Side-chain requirements of a minibinder against an archaeal phosphopantetheine adenylyltransferase

The site considered here, on an archaeal phosphopantetheine adenylyltransferase, poses a problem of mixed chemistry. Nonpolar side chains lie beside loops with exposed backbone groups and among charges of both signs, so a binder must cover greasy surface without stranding polar atoms. All structures and binding effects described here come from computation alone, with nothing measured.

Target sequence: MSYRFRLVGVSGTFDRLHVGHKALIRKAFEVSERVMIGLTTSRMAQHKTLANKIEPYAMRKKKLESFLKQEGYLDRAEIISLDDPYGPAIMDAGLEALVATEETLPGVKKINIIRKEKGLPPLEIVLVPLIPAQDGQRISSTRIREGKINEQGNLLK

Starting minibinder: MTIEEILKHALPFMVDNPIKEFEEFYKLFMEYMKSKGLEVSNLKEVYKEVKKSFEDFQVVLKLLDI

Structure prediction before any mutation:
Amino acid sequence: MSYRFRLVGVSGTFDRLHVGHKALIRKAFEVSERVMIGLTTSRMAQHKTLANKIEPYAMRKKKLESFLKQEGYLDRAEIISLDDPYGPAIMDAGLEALVATEETLPGVKKINIIRKEKGLPPLEIVLVPLIPAQDGQRISSTRIREGKINEQGNLLK
Amino acid sequence: MTIEEILKHALPFMVDNPIKEFEEFYKLFMEYMKSKGLEVSNLKEVYKEVKKSFEDFQVVLKLLDI
């Protein structure tokens, strides 16, 4: 079996795991032998809208692991906790690419500027399209926490 | 303190203090450094570099909006 990369990263809060999250994760495992999954700690999650509704780290990790096991990815995954937005992405020389969307792409570009300053090779960018909800806007955990959509992107109320 | 050392203090402070406006952040960060007894010189350069770090932090935070 030949993968494009040996190690790819995907990061997020992954609260209320939805079809958009799953698309990012599936893409990572499609292109890479191993995947590093950065999962925000509760400390980091406080930066997000409706942070008090975000599930605890242990619950988010358990649900993520269940999805990975269901897909057959678990043995190829390394879940790490993120206590800052950069994580190992600005320090790990073995990391080859990051999965991104059009909305997160500026963050990956900033990471690559920092990596260059540290003498590290740039990460390649694996771009995944945003998945629209029933109303045509993107699916996001914030909208799920607001009670506007469910994990499949279907409108509520 | 070097710029690098100051920025190493700034990053955890940013994580613990979800402040959206740079001028408010900078005031509180400088008060924090003073309260820890950490001497900061070259204030013009420090302001510039902390501001850059703060703005970078806000951009990269969007990776975690997933």
């Amino acid at each position: 079996m030949s993968y494009r990369f040996r190690l790819v990263g995907v990061s997020g809060t992954f609260d209320r795991l939805h079809v958009g999250h799953k698309a990012l994760i599936r893409k990572a495992f499609e292109v890479s032998e191993r995947v590093m999954i950065g999962l925000t700690t509760s400390r980091m999650a406080q930066h997000k809208t409706l942070a008090n509704k975000i599930e605890p780290y242990a619950m988010r990790k358990k649900k993520l692991e269940s999805f990975l096991k269901q897909e057959g990815y678990l043995d190829r995954a390394e879940i790490i906790s993120l206590d800052d937005p950069y994580g190992p992405a600005i320090m790990d020389a073995g990391l080859e690419a990051l999965v991104a969307t059009e909305e997160t792409l500026p963050g990956v570009k900033k990471i690559n500027i920092i990596r260059k300053e540290k003498g590290l090779p740039p990460l390649e960018i694996v771009l995944v399209p945003l998945i629209p909800a029933q109303d045509g806007q993107r699916i996001s955990s914030t909208r799920i926490r607001e009670g506007k959509i469910n994990e499949q992107g279907n409108l509520l109320k | 303190m070097t710029i690098e050392e100051i920025l190493k203090h700034a990053l955890p402070f940013m994580v613990d203090n979800p402040i959206k406006e740079f001028e408010e952040f900078y005031k509180l960060f400088m008060e924090y450094m003073k309260s820890k007894g950490l001497e900061v010189s070259n204030l013009k350069e420090v302001y510039k570099e902390v501001k850059k770090s703060f703005e970078d932090f806000q951009v990269v935070l969007k990776l975690l909006d997933i």

The 66-residue binder meets the target mainly through its first and third helices. The first lies against target residues R43 to H47 and D84 to Y86. The third runs between target P85 and the helix bearing K110, and delivers the binder's C-terminus to target T13 and F14. Each step edits binder residues in the parent sequence, the best design up to that point, and is compared with it.

Introduced into this binder, S53R + D56Q + I66K is a large predicted setback for binding. In the parent, S53 of the third helix grazes target Y86, D56 forms a salt bridge with target K110, and the terminal I66 sits among target F14, H21 and L24. The variant has no reliably modelled complex. Adding positive charge and removing an acid may suit this lysine-bearing surface poorly, but the edits cannot be separated, and none is kept.

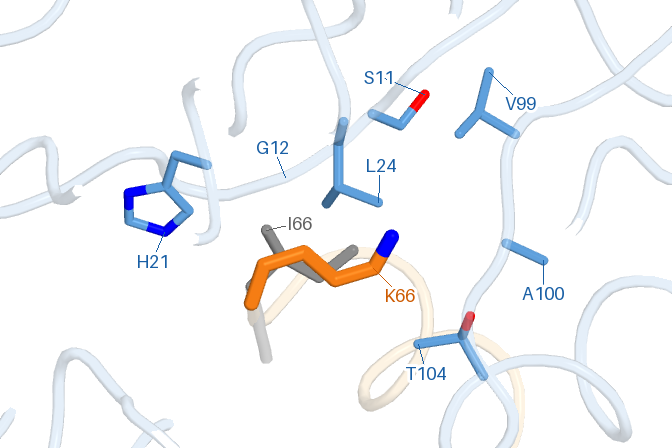
I66K near target S11, H21, L24 and T104, with the old side chain gray, the new one orange and target residues blue. Each close-up shows one of several predicted models, with close polar atoms joined by dashes; the discussion ignores those that don't recur across predictions.

In simulations of the complex, the I66N variant is predicted to bind more favorably than the parent sequence. Asparagine gives up isoleucine's contacts with target H21 and T104, but stays against F14 and L24, retains the main-chain hydrogen bonds to T13 and F14, and adds a hydrogen bond to the backbone of target S11. Binder L64 also gains a main-chain bond to target T13. A small amide plausibly suits a pocket lined partly by backbone groups, and N66 is carried forward.

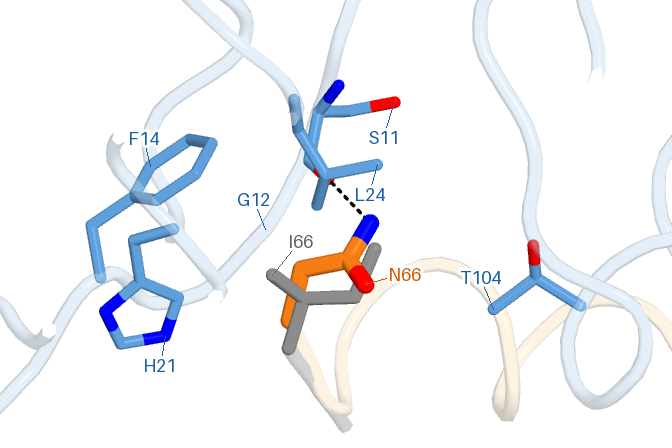
I66N among target S11, G12, F14, H21, L24 and T104.

For D56Q + L63M + N66S, the computed verdict is destabilizing for binding. Q56 exchanges the salt bridge to target K110 for a hydrogen bond to Y86, while M63 keeps leucine's neighbors on the target helix and adds V108. S66 retains the main-chain bonds but loses the bond to target S11 and the contacts against F14 and L24. Serine may be too short for the pocket, although the lost charge pair could also contribute. The parent stands.

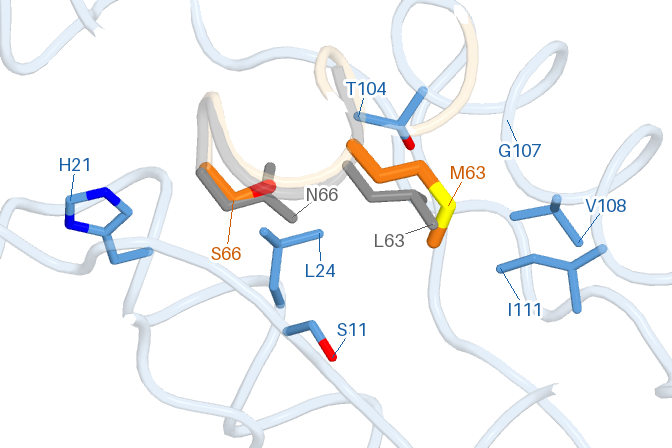
N66S and L63M with target S11, H21, L24, T104, V108 and I111.

With D56Y, the binder is predicted to rank far below the parent sequence. The ring lies against target K110 and I114, but the salt bridge is gone. Elsewhere, binder F57 loses its backbone hydrogen bond to target Y86, V15 leaves target D84, and L63 leaves target T104. These scattered losses suggest that this parent accommodates the ring only by shifting on the target, and the edit is dropped.

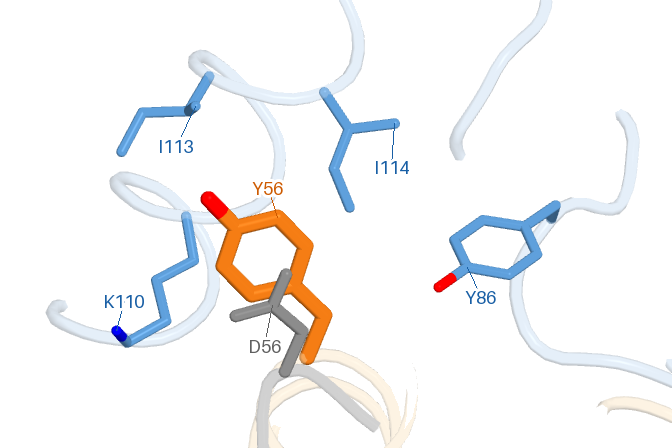
D56Y beside target Y86, K110, I113 and I114.

Introduced into the same parent, V60P is a large setback for predicted binding. V60 occupies the middle of the third helix's binding face, wedged among target P85, Y86, K110 and I111. No dependable complex emerges for the variant. Proline lacks the amide hydrogen that a helix needs and probably distorts this central segment, so valine stays.

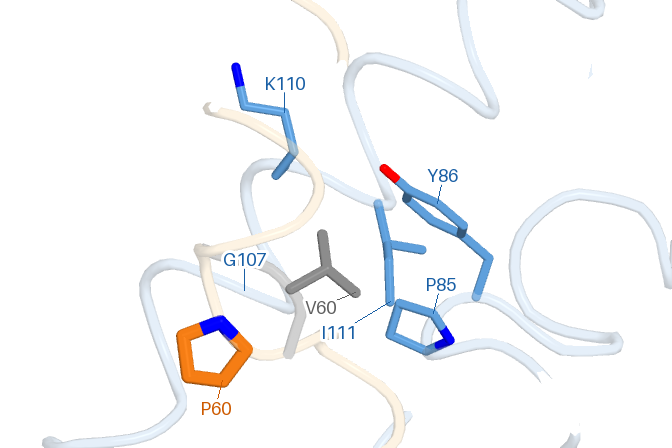
V60P, laid onto the parent's pose, with target P85, Y86, G107, K110 and I111.

In complex with the target, the F57Y + L61A + L63M variant is predicted to bind more favorably than the parent sequence. Y57 keeps the contact with target P85 and the backbone bond to Y86. Both it and the smaller A61 are now clear of target H47, with A61 resting on P85. M63 leaves target T104, G107 and I111 for S11 and P85, and binder L64 gains target M44, although binder M14 and V15 lose backbone bonds to H47. The third helix appears to settle differently, perhaps helped by less bulk at 61 and a flexible chain at 63. No single edit can take the credit, and all three are carried forward.

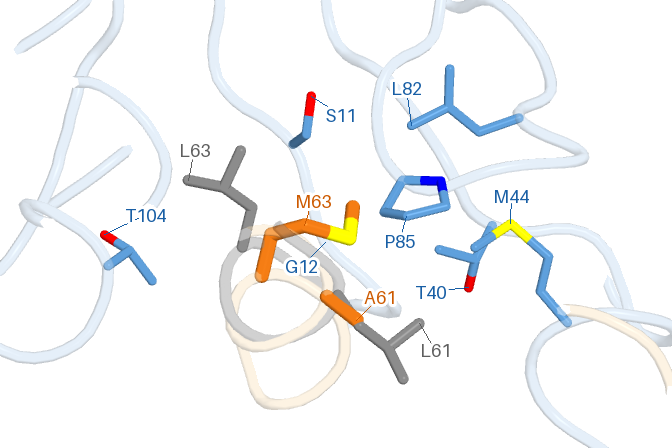
L63M and L61A with target S11, T40, M44, L82, P85 and T104.

The computed verdict on K52R is neutral for binding. K52, on the third helix, has no persistent partner, whereas arginine forms a salt bridge with target E117. An exposed pair at the rim of an interface may gain little over contact with water, and the parent keeps its lysine.

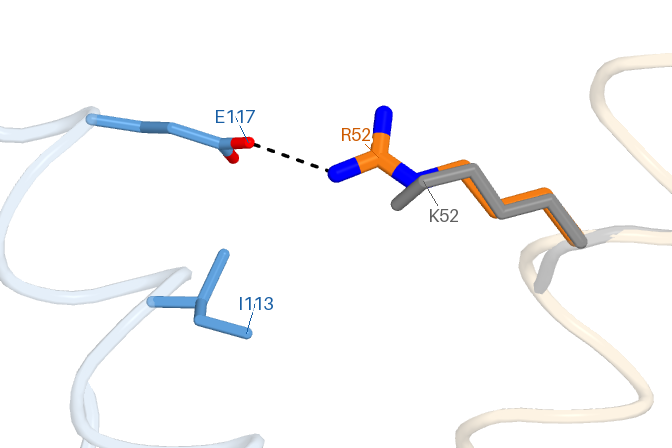
K52R near target I113 and E117.

With Y57H, the binder likely ranks below the parent sequence. Histidine still touches target P85, but the backbone hydrogen bond to target Y86 disappears. The smaller, more polar ring may cover the proline less well than a six-membered ring does. Tyrosine is retained.

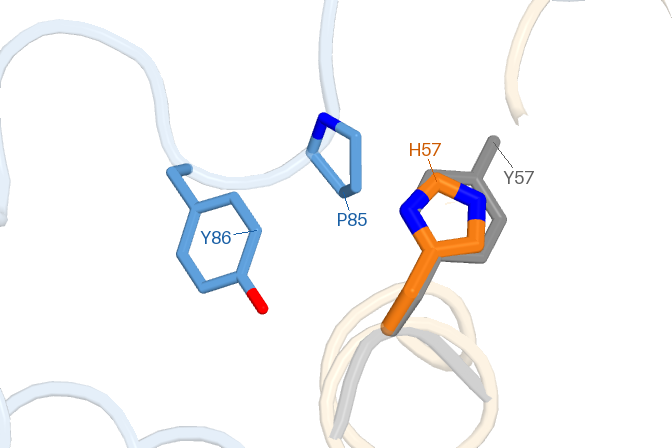
Y57H beside target P85 and Y86.

Introduced together, P12D + D56Y is a predicted improvement for binding. P12, in the first helix, only brushes target R43, whereas aspartate forms a salt bridge with it, joining binder D16 at the same arginine. Y56 gives up the salt bridge to target K110 but lies along K110, I113 and I114, a largely hydrocarbon surface suited to a ring. Binder Y57 loses its backbone bond to target Y86, which is evidently dispensable here. D56Y alone fared badly in an earlier parent, so either D12 or the reworked third helix may account for the difference. Both edits are carried forward.

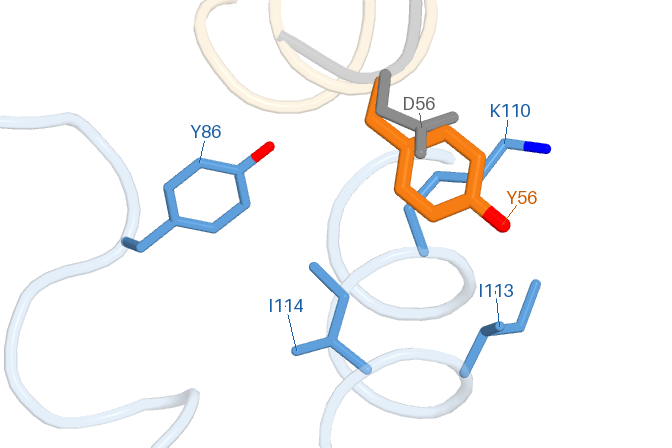
D56Y with target Y86, K110, I113 and I114.

In simulations, the I6V variant is expected to bind about as favorably as the parent sequence. Neither side chain at this first-helix position makes lasting contact with the target, so removing one carbon presumably leaves the interface undisturbed. I6 remains.

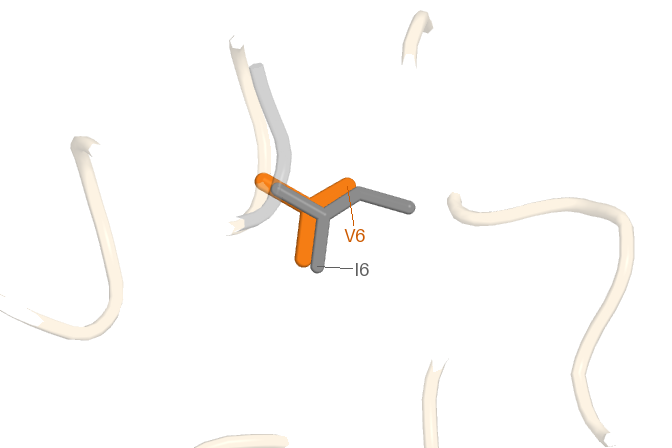
I6V, with no target residue close enough to be drawn.

The pair L64V + N66S is computed to be strongly destabilizing for binding. V64 stays near target T13 and T40 and gains P85, but loses M44 and the backbone bond to K48. S66 loses the bond to target S11 and the contact with L24. Binder K62 also leaves target E103 and T104, while M63 turns toward T104, G107 and V108. Shortening both side chains probably underfills the pocket around the C-terminus, and neither edit is kept.

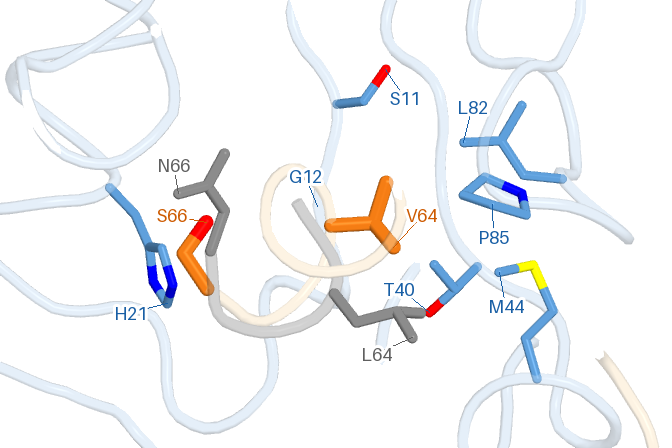
L64V and N66S with target S11, H21, T40, M44, L82 and P85.

With A61D + K62Q, the binder is expected to rank below the parent sequence. D61 still touches target P85, placing a charge against a nonpolar ring. In the parent, K62 rests against target E103 and T104, though close to the like charge of R138; glutamine removes that repulsion but holds no lasting contact. Binder M63 leaves target S11 and P85, and L64 leaves M44. Either edit could have unsettled this end of the helix, and both are discarded.

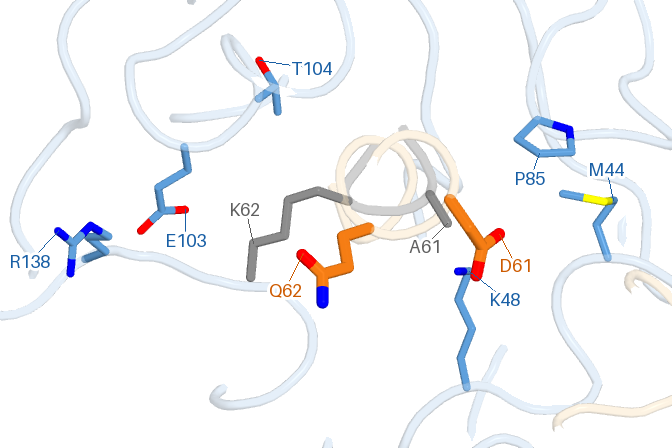
A61D and K62Q with target M44, K48, P85, E103, T104 and R138.

Introduced into this binder, L11D + D12N is a large predicted setback. The parent's L11 covers target D84 and Y86, and D12 pairs with target R43. The variant cannot be placed with confidence. An acid at 11 would face the target's own aspartate, while the amide at 12 removes a favorable charge, and either could be damaging. The parent is unchanged.

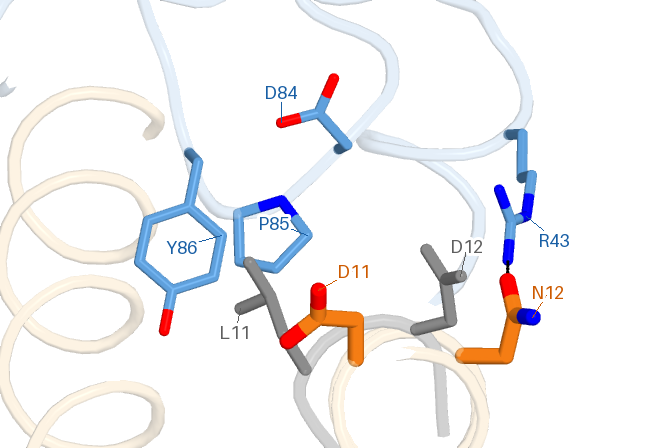
L11D and D12N with target R43, D84, P85 and Y86.

In the modelled complex, the D12N + P18F variant is expected to bind far less favorably than the parent sequence. N12 keeps only a neutral hydrogen bond to target R43, and F18, in the loop after the first helix, touches target H47 just as proline does. Binder K62 again loses target E103 and T104. A weaker link to the arginine is a plausible cause, but so is the loss of proline's rigidity in the loop. Neither edit is retained.

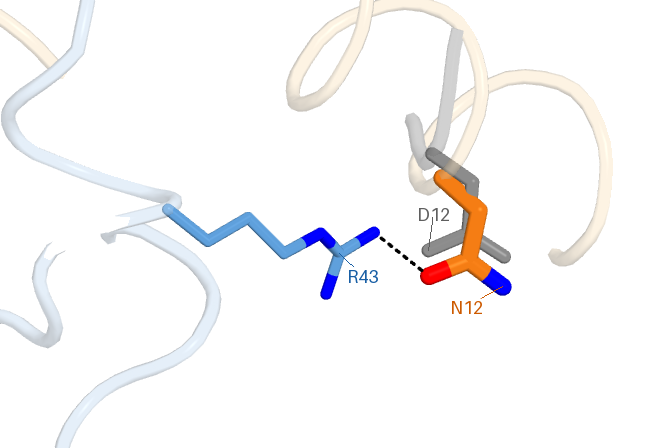
D12N beside target R43.

For Y56F, the computed verdict is destabilizing for binding. Phenylalanine touches the same target residues as tyrosine, K110, I113 and I114, so the local contacts do not explain the result. Further along the helix, binder K62 leaves target E103 and T104 and M63 moves toward T104 and G107, hinting at a shift that the regained bond from Y57 to target Y86 does not offset. Tyrosine stays.

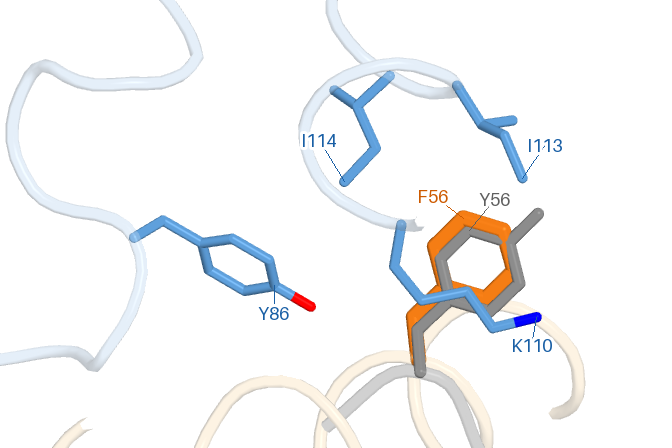
Y56F with target Y86, K110, I113 and I114.

With D12E + D16Y + K52W, the binder likely ranks far below the parent sequence. In the parent, D12 and D16 both pair with target R43, and K52 by now reaches target E117. The edits lengthen one acid and replace the other two charges with bulky rings, and no trustworthy complex results. Blame cannot be assigned from this step alone, and all three are dropped.

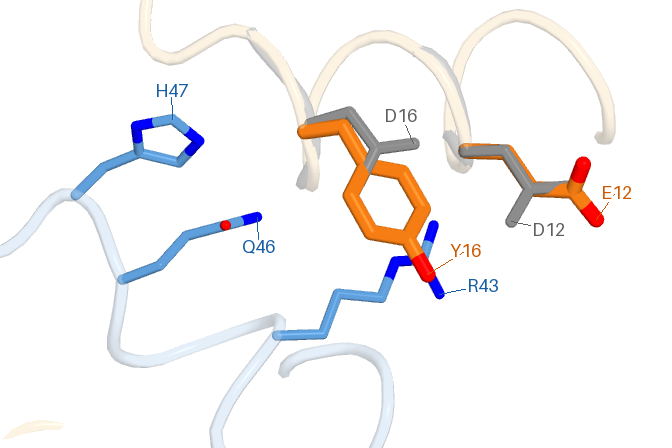
D16Y and D12E, laid onto the parent's pose, with target R43, Q46 and H47.

Introduced alone, D16Q is a large setback for predicted binding. At the end of the first helix, D16 supplies a salt bridge to target R43 and a backbone hydrogen bond to target H47. Glutamine is polar but longer and uncharged, and the variant finds no well-defined placement. This suggests that polarity cannot substitute for the carboxylate, which is kept.

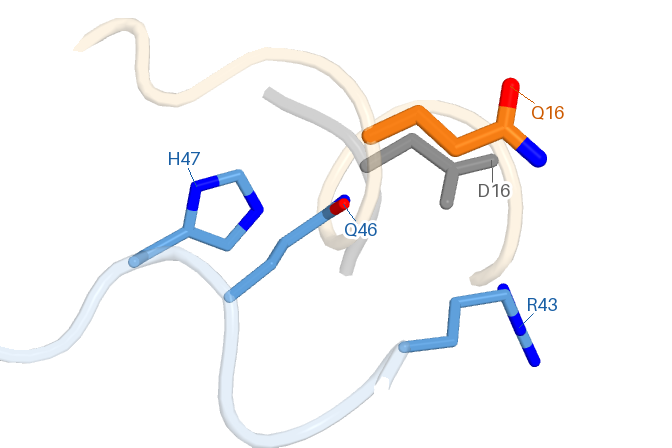
D16Q near target R43, Q46 and H47.

In simulations, the D16Y variant is predicted to bind far less favorably than the parent sequence. It too lacks a reliable complex. Tyrosine cannot form the salt bridge to target R43, and its failure alongside glutamine points to a need for a short acid here. This edit would also suffice to explain the earlier triple variant containing it. D16 is retained.

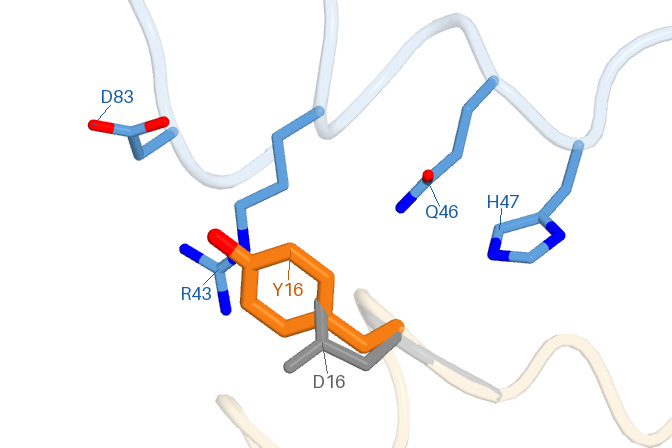
D16Y, laid onto the parent's pose, with target R43, Q46, H47 and D83.

The best design overall carries P12D + D56Y + F57Y + L61A + L63M + I66N. It is predicted to bind far better than the starting design, and its interface is modelled with confidence.

Final sequence: MTIEEILKHALDFMVDNPIKEFEEFYKLFMEYMKSKGLEVSNLKEVYKEVKKSFEYYQVVAKMLDN

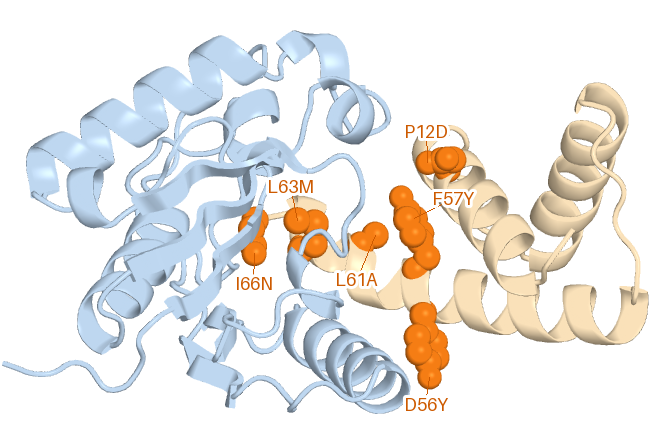
The final complex, with the target pale blue, the binder pale orange and side chains that differ from the start shown as orange spheres.

The predictions favor a binder that meets target R43 with acids and grips the C-terminal pocket with a small amide. The clearest single-edit evidence supports aspartate at binder position 16, and asparagine over isoleucine at 66, where it bonds to the backbone of target S11. Aspartate at 12 is also favored, though tested only alongside other edits. Between these polar anchors, the preferred design covers target P85 and Y86 with L11, V60, a six-membered ring at 57 and a small residue at 61. M63 and L64 fill the space by target S11, T40 and M44, and K62 rests against target E103 and T104. Tyrosine at 56 is preferred to phenylalanine along target K110, I113 and I114, but it is favored only in the background containing D12 and the reworked third helix.

The predictions disfavor glutamine or tyrosine at binder position 16, proline at 60 and histidine at 57. With less certainty, they disfavor acids at 11 and 61, shorter side chains at 64 and 66, and lysine at 66. Conservative edits at 6 and 52 are expected to make little difference.